Researcher: The target is the purine-binding chemotaxis protein CheW from Oryzihumus: MNGTRQLSSFTVDDGLFGLDVEHVQEVIRTPRITPVPLAPPAVLGLANLRGQVVTVLDLRTRLGLEPRPGPGAVTVVVRHEGEVVGLVADAPGDVFEVDEDQQDPPPEALTGPPADLISGTCRLPDRLLLVLDVEQAVRVTAPA

The starting minibinder is: QSYEERFMRALRRLRRKIREADRALREAREDLGLSEEEIEEILNDIKEILAEEFFEEFEEELRQ

This is the structural model for those sequences.
């Protein structure tokens, strides 16, 4: 039952993250974003993608990472429960096919905001891939 | 209603207005002789206007 899964990957800082490919519509160069006033901190704004108007979130901010100048170079276009949301990351990664025996719970070292977004890990030959909880990753939160 | 619920409701209205503007521009494309790039620039201007209206309306709502 729990066989292989395919994960679309992308990076933020030194971290490698992934989502099941079924949730990833596409990975594109970050488009022009229209800021929305009074938006929660992770909301970069809105973008038009082939007739759709999507909310674009800064994955770095959602993960609670230190700020850096400018938005990340790529946007992972995520489809979840009929909604389409963009998640901005630093760079695209490979698609990985992983077995059940490569999958573990989130690392205990993860604390704070990243812990809320990571549903598990996948062991790759040279590093860990952190699996995002798609439902949590696309949520909008109030300003702190 | 929570802040997130109010923001998301307002955001859905903003997204709808932008989508309607995009559709109207593309339906008028042949009559106006607009390139794809020109449509995108006009839409960006419209989005900025709509975002300013959103700011004014939502800020007022939060203060009440």
């Amino acid at each position: 039952m729990n066989g292989t899964r395919q994960l679309s990957s992308f990076t933020v800082d030194d971290g490698l993250f992934g989502l099941d490919v079924e949730h990833v519509q596409e990975v594109i160069r970050t488009p022009r974003i229209t800021p929305v006033p009074l938006a929660p901190p992770a909301v970069l704004g809105l973008a038009n993608l082939r007739g759709q108007v999507v909310t674009v979130l800064d994955l770095r901010t959602r993960l609670g990472l230190e700020p850096r100048p400018g938005p990340g170079a790529v946007t992972v276009v995520v489809r979840h429960e009929g909604e389409v949301v963009g998640l901005v990351a630093d760079a695209p990664g490979d698609v990985f096919e992983v077995d059940e025996d490569q999958q573990d719970p989130p690392p205990e070292a993860l604390t704070g905001p990243p812990a809320d977004l990571i549903s598990g890990t996948c062991r790759l030959p040279d590093r860990l891939l952190l699996v995002l909880d798609v439902e949590q990753a696309v949520r909008v939160t109030a300003p702190a | 209603q929570s802040y997130e619920e109010r923001f998301m409701r307002a955001l859905r209205r903003l997204r709808r207005k932008i989508r309607e503007a995009d559709r109207a521009l593309r339906e008028a494309r042949e009559d106006l002789g607009l390139s794809e790039e020109e449509i995108e620039e006009i839409l960006n201007d419209i989005k900025e206007i709509l975002a300013e209206e959103f700011f004014e309306e939502f800020e007022e709502e939060l203060r009440q």

Modeller: All structures and binding outcomes here are computational predictions, and none has been measured.

Researcher: What does Y3I/L11V, in the binder's first helix, do?

Modeller: Predicted binding is much weaker, so the starting design remains the reference. There, Y3 hydrogen-bonds to the backbone of target L38, and L11 rests against target V36 and L46. Isoleucine has no hydroxyl to offer and valine has less reach, so either change could matter. The mutant has no reliable placement on the target to show which.

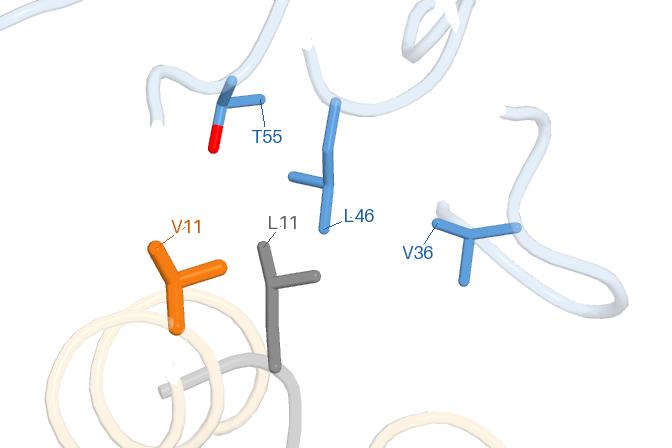
L11V beside target V36, L46 and T55, with the old side chain gray, the new one orange and target residues blue. The close-ups each come from a single predicted structure, whose polar contacts are dashed; some don't hold up in repeat predictions, and the text doesn't count them.

Researcher: And N44F/E59L, in the second helix?

Modeller: This mutant is expected to be a stronger binder and becomes the reference. F44 lies against target R32, as the asparagine did, but an aromatic ring offers arginine a broader surface. L59 settles against target L38, which the glutamate only grazed. Both are plausible gains, though I can't separate them. Binder K47 loses its hydrogen bond to target T34.

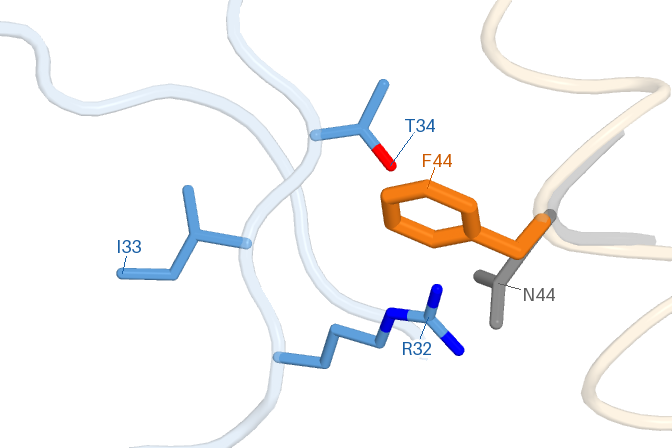
N44F with target R32, I33 and T34.

Researcher: How does E4D/L43F fare?

Modeller: It is expected to be a far weaker binder, and we keep the reference. Binder E4 lies against target V140 and T141, while L43 just brushes target N48. Aspartate may be too short or phenylalanine too bulky, but the mutant's position is too uncertain to tell.

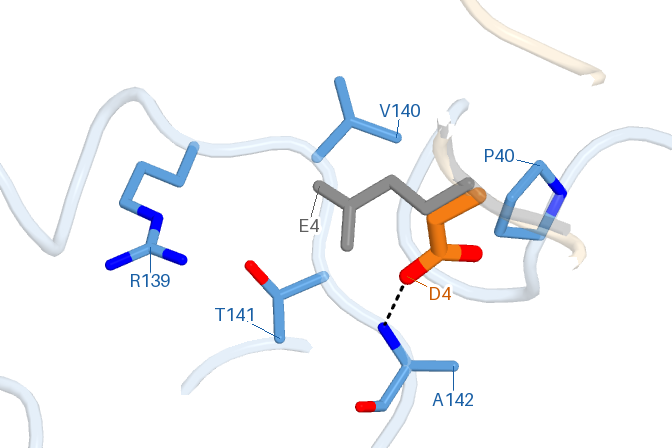
E4D near target P40, V140, T141 and A142.

Researcher: What about F54H/F58Q?

Modeller: Predicted binding is weaker, so neither change is kept. In the reference, binder F54 covers target V36 and F58 covers target L38. Polar replacements would be poorer partners for these hydrocarbon side chains, although that is an inference, since no dependable arrangement emerges for the mutant.

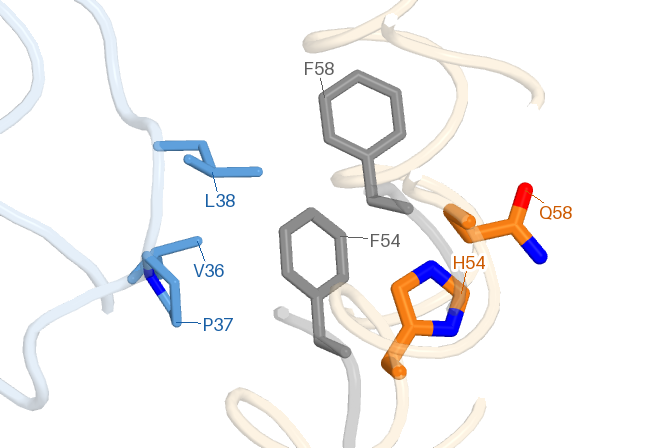
F54H and F58Q beside target V36, P37 and L38.

Researcher: Take D22L/F44N/F55M next.

Modeller: Predicted binding is about the same, and the reference stays. Binder position 22 trades a hydrogen bond to target N48 for contact with target G51. N44 only skims target R32, while M55 meets target P37 and L38 as the phenylalanine did. Elsewhere, binder E40 and K47 gain hydrogen bonds to target N48 and T34, respectively. Gains and losses may cancel.

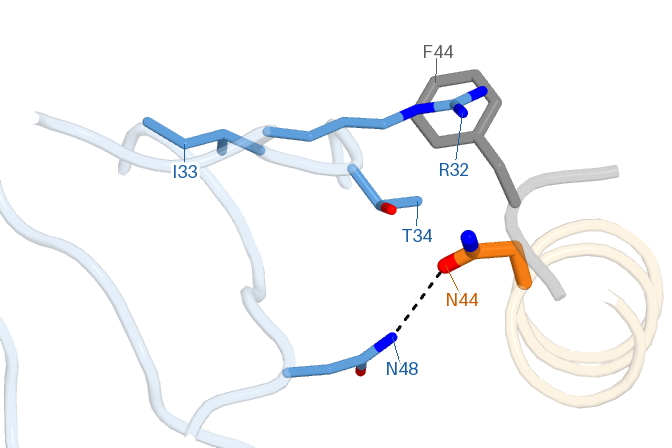
F44N with target R32, I33, T34 and N48.

Researcher: What happens with L11F alone?

Modeller: Predicted binding is stronger, making this the new reference. The leucine touches target V36, L46 and T55; phenylalanine keeps those and also reaches V140. Binder M8 gains contact with target T141, while F7 loses target L38. The improvement belongs to this one change, probably because the larger ring fills a mostly hydrophobic patch more completely.

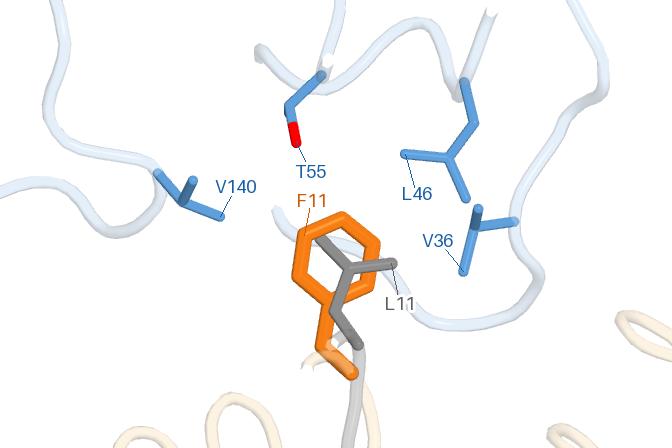
L11F among target V36, L46, T55 and V140.

Researcher: And E48Q/A51V/F55M, all in the second helix?

Modeller: We expect a stronger binder, and all three changes carry forward. Q48 only grazes target T34, like the glutamate. V51 extends the alanine's faint contact with target P35 and P37 to T34 and V36. M55 keeps target P37 but gives up L38. Binder K47 regains its hydrogen bond to target T34, and F54 loses target P37. These modest shifts don't clearly explain the gain.

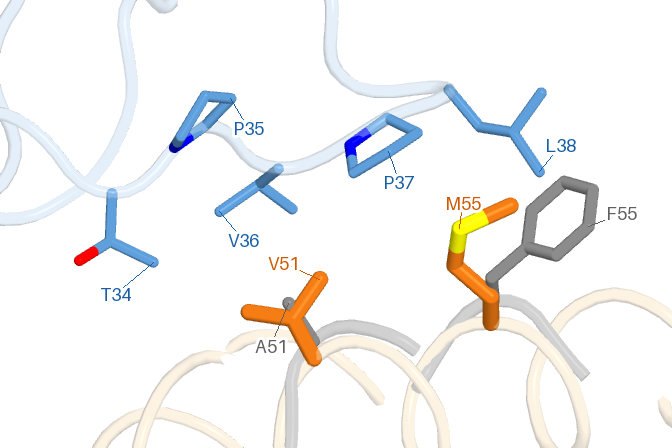
A51V and F55M along target T34, P35, V36, P37 and L38.

Researcher: What does E4R/R19H give?

Modeller: Much weaker predicted binding, so the reference holds. Binder E4 rests on target T141 and R19 on target V53. One change reverses a charge and the other replaces a long, flexible side chain with a compact ring. Without a trustworthy model of the mutant complex, I can't assign the loss to either.

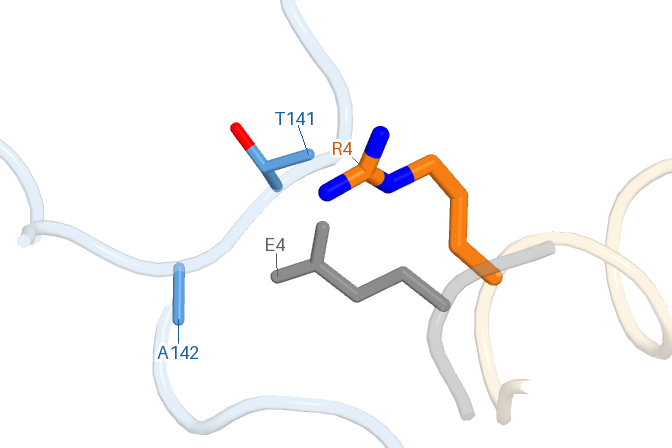
E4R next to target T141 and A142.

Researcher: How about E40D/L43R/L59E?

Modeller: This is expected to be a much weaker binder and is set aside. Binder position 40 loses its faint touch on target R32, while R43 still meets target N48 and E59 still meets target L38. The clearer losses lie in the binder's first helix: R15 no longer hydrogen-bonds to the backbone of target V53, nor D22 to target N48.

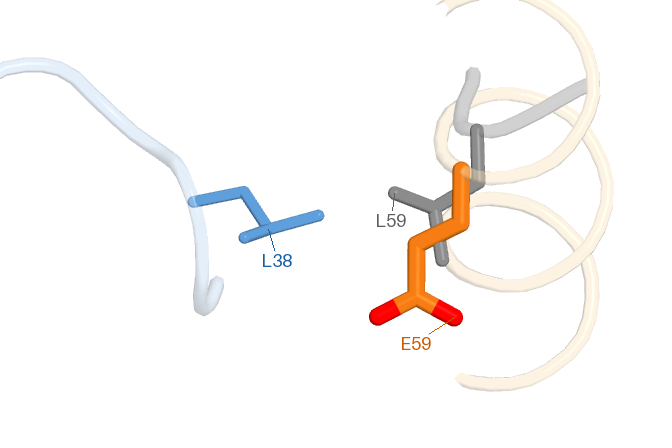
L59E beside target L38.

Researcher: What is the outcome for L14V/D22F?

Modeller: Predicted binding is far weaker, leaving the reference in place. Binder L14 leans on target V36 and L46, and D22 hydrogen-bonds to target N48. Valine could leave a gap and is less comfortable in a helix, while phenylalanine cannot make the aspartate's bond. The mutant can't be placed confidently, so both remain suspects.

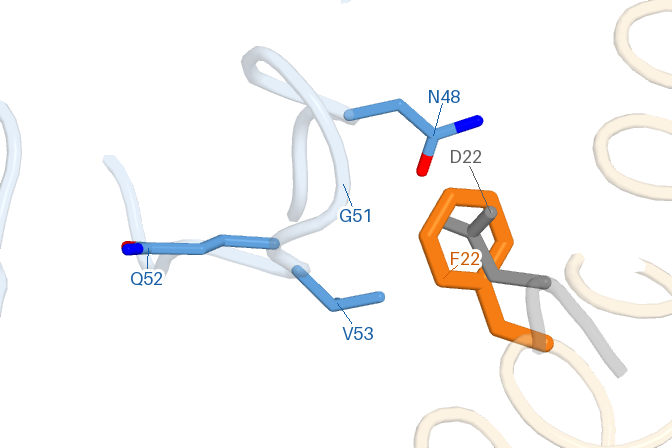
D22F near target N48, G51, Q52 and V53.

Researcher: And Y3F/L43R/K47I?

Modeller: Here we expect a far weaker binder and keep none of the changes. In the reference, binder Y3 bonds to the backbone of target L38, L43 rests on target N48, and K47 hydrogen-bonds to target T34 and N48. The changes remove the polar groups at 3 and 47 and add a charge at 43. No convincing binding arrangement emerges to distinguish their effects.

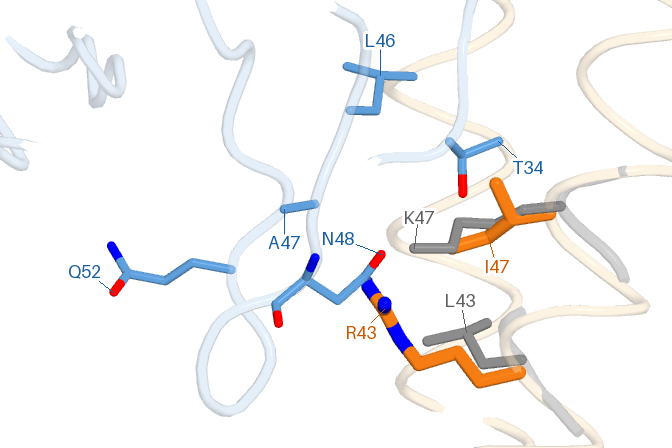
K47I and L43R laid onto the earlier design's pose, with target T34, L46, A47, N48 and Q52.

Researcher: What about R19I by itself?

Modeller: Predicted binding is weaker, so arginine stays. Isoleucine still touches target V53, but binder R15 loses its own packing against that residue. The longer arginine may support the local arrangement better than a branched side chain does. Putting a hydrophobic residue opposite a valine is no guarantee of a gain.

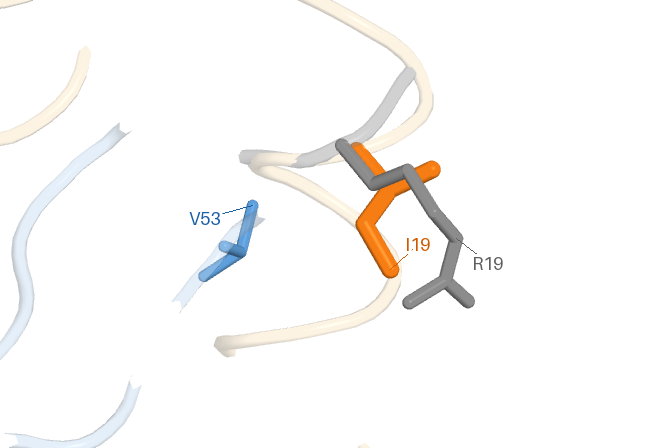
R19I beside target V53.

Researcher: How does L43R/L59E compare with the reference?

Modeller: It is expected to be a much weaker binder, so it isn't kept. R43 and E59 retain the leucines' contacts with target N48 and L38, respectively, but binder D22 again loses its hydrogen bond to N48. Arginine may disturb the polar contacts around that asparagine. The result also shows that a large drop doesn't require E40D.

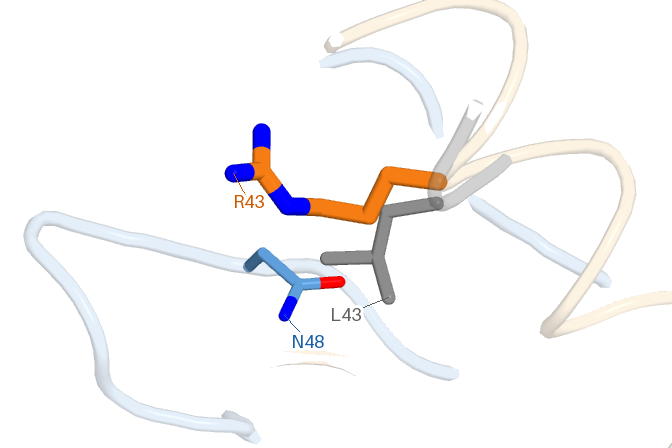
L43R next to target N48.

Researcher: And K17A/E40D/L59E?

Modeller: Predicted binding is essentially unchanged, and the reference stands. Binder position 17 has no lasting target contact with either side chain, D40 brushes target R32 as E40 does, and E59 stays against target L38. Since E40D and L59E are tolerated here, L43R is the likeliest cause of the drops in the mutants that pair it with L59E.

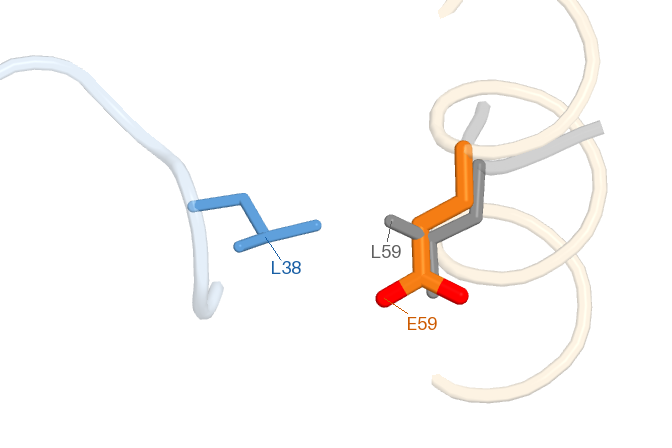
L59E with target L38.

Researcher: What comes of F7R/L14F/R26I?

Modeller: Far weaker binding is predicted, and the changes are dropped. Binder F7 sits on target A39 and P40, L14 on target V36 and L46, and R26 just reaches target G51. A charge at 7 seems ill suited to that nonpolar surface, and a ring at 14 might crowd its neighbours. The mutant's placement is too doubtful to confirm either idea.

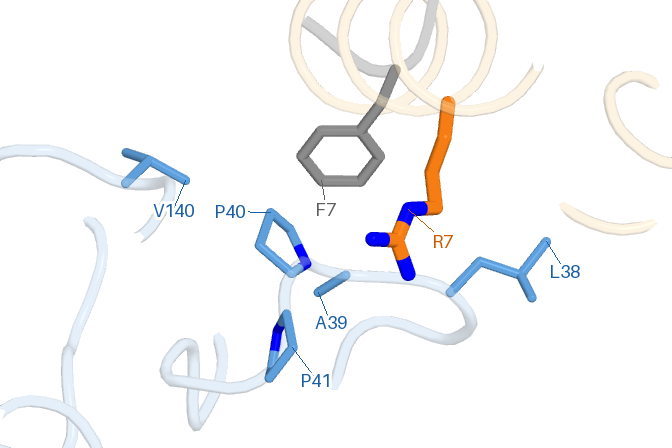
F7R near target L38, A39, P40, P41 and V140.

Researcher: Take E40D/K47L.

Modeller: The mutant is expected to be a much weaker binder, so the reference is unchanged. D40 gains a hydrogen bond to target N48. L47 still touches target T34 but loses the lysine's hydrogen bonds and its contact with N48. Binder F7 picks up target V36, yet L14 leaves V36, and both L14 and R15 leave target L46. Given the earlier tolerance of E40D, leucine at 47 is the more probable cause.

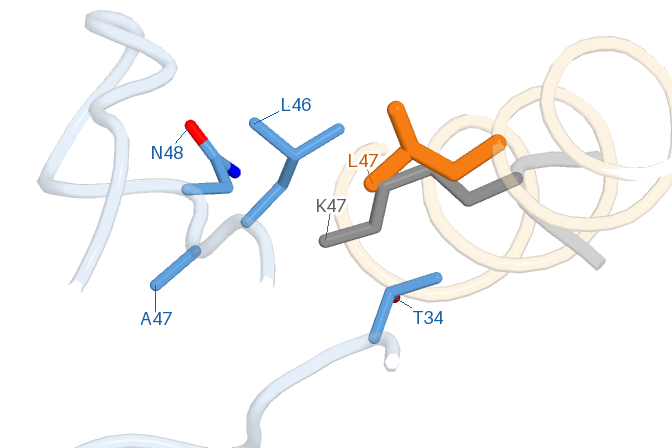
K47L with target T34, L46, A47 and N48.

Researcher: What does F7Y/L43S do?

Modeller: Predicted binding is much weaker, and neither change survives. Y7 keeps target A39 and P40, adds V43, T55 and V140, and hydrogen-bonds to T55, while S43 lets go of target N48. The binder shifts, forming new backbone hydrogen bonds from R15 to target G82 and from K47 to target G51. Meanwhile binder Y3 loses its bond to target L38, M8 leaves target T141, and F11 leaves target V36. The new contacts appear not to repay those losses.

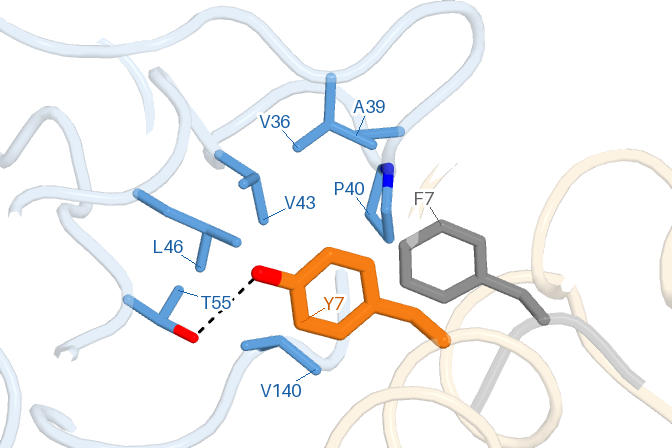
F7Y among target V36, A39, P40, V43, L46, T55 and V140.

Researcher: How about I18V/D22F/L43R?

Modeller: We expect a far weaker binder and stay with the reference. V18 retains target V53, and F22 swaps the aspartate's hydrogen bond for packing against target N48, G51 and V53. R43 only skims N48 and G51. Binder R15 loses its contacts with V53, and K47 its bond to N48, although F7 and V51 gain target V36. L43R is again a suspect, but it isn't isolated.

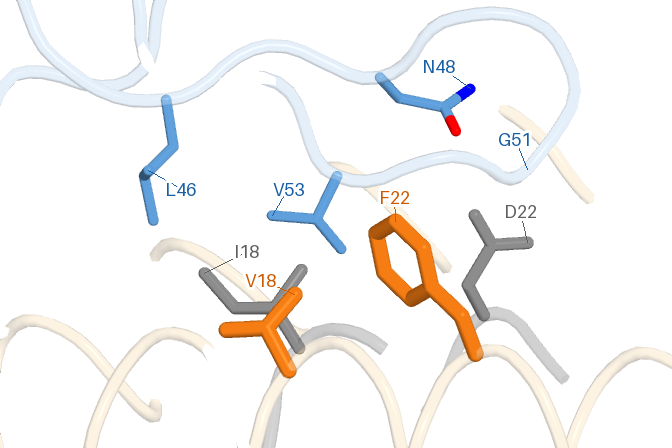
D22F and I18V near target L46, N48, G51 and V53.

Researcher: And D22F/K47I?

Modeller: This mutant is expected to be a stronger binder and becomes the reference. F22 spreads over target N48, G51, Q52 and V53, and I47 nestles against target T34, L46, A47 and N48. The old hydrogen bonds from both positions disappear, but binder E40 now bonds to N48 and Q48 to T34. Binder F7 gains target V36 as L14 loses it, and R15 leaves target V53.

Broader packing, with neighbours taking over the hydrogen bonds, may explain the gain. Each change also appears in mutants predicted to be far weaker, so either they need each other or their earlier companions were at fault.

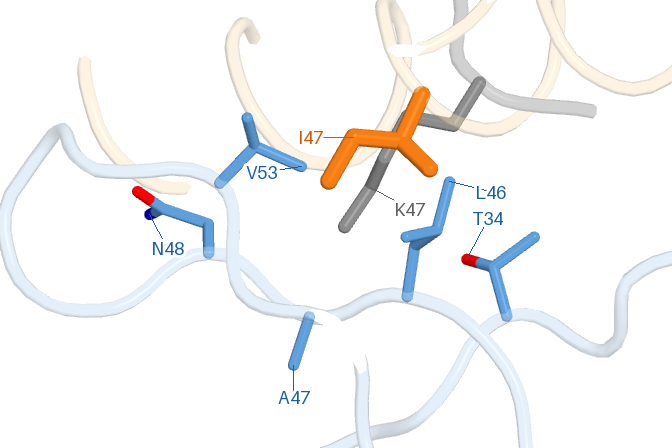
K47I with target T34, L46, A47, N48 and V53.

Researcher: Which design is best overall?

Modeller: That last one, whose predicted binding is much stronger than the start's, with a confidently modelled interface. It carries L11F/D22F/N44F/K47I/E48Q/A51V/F55M/E59L: QSYEERFMRAFRRLRRKIREAFRALREAREDLGLSEEEIEEILFDIIQILVEEFMEEFLEELRQ

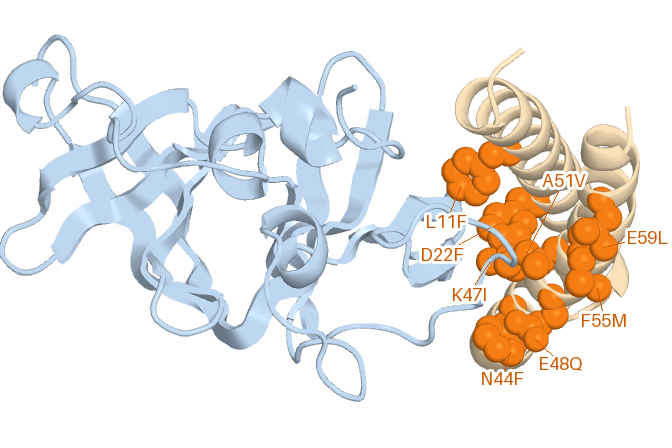
The whole final complex, with the target pale blue, the binder pale orange and side chains that differ from the start as orange spheres.

Researcher: So what does this target want from a binder?

Modeller: The predictions favor broad hydrophobic coverage. The clearest case is phenylalanine at binder position 11, over target V36, L46, T55 and V140, with F7 and L14 on either side. Binder V51, F54, M55, F58 and L59 line the target loop from T34 to L38, though 59 appears to tolerate glutamate. Around target N48, the favored combination is F22 and I47 with leucine retained at 43. Binder I18 and R19 face target V53, where arginine at 19 does better than isoleucine.

Polar contacts complete the modelled interface: binder Y3 and R26 bond to the backbone of target L38 and G51, respectively, E40 to target N48 and Q48 to target T34. Binder E41 forms a salt bridge with target R32, which F44 also lies against.

The predictions argue against arginine at 43, leucine at 47, and polar residues at 54 and 58 together. Mutants altering binder positions 3, 4, 7 or 14 all have much weaker predicted binding, but each carries other changes too, so those positions call for caution without being shown to be essential.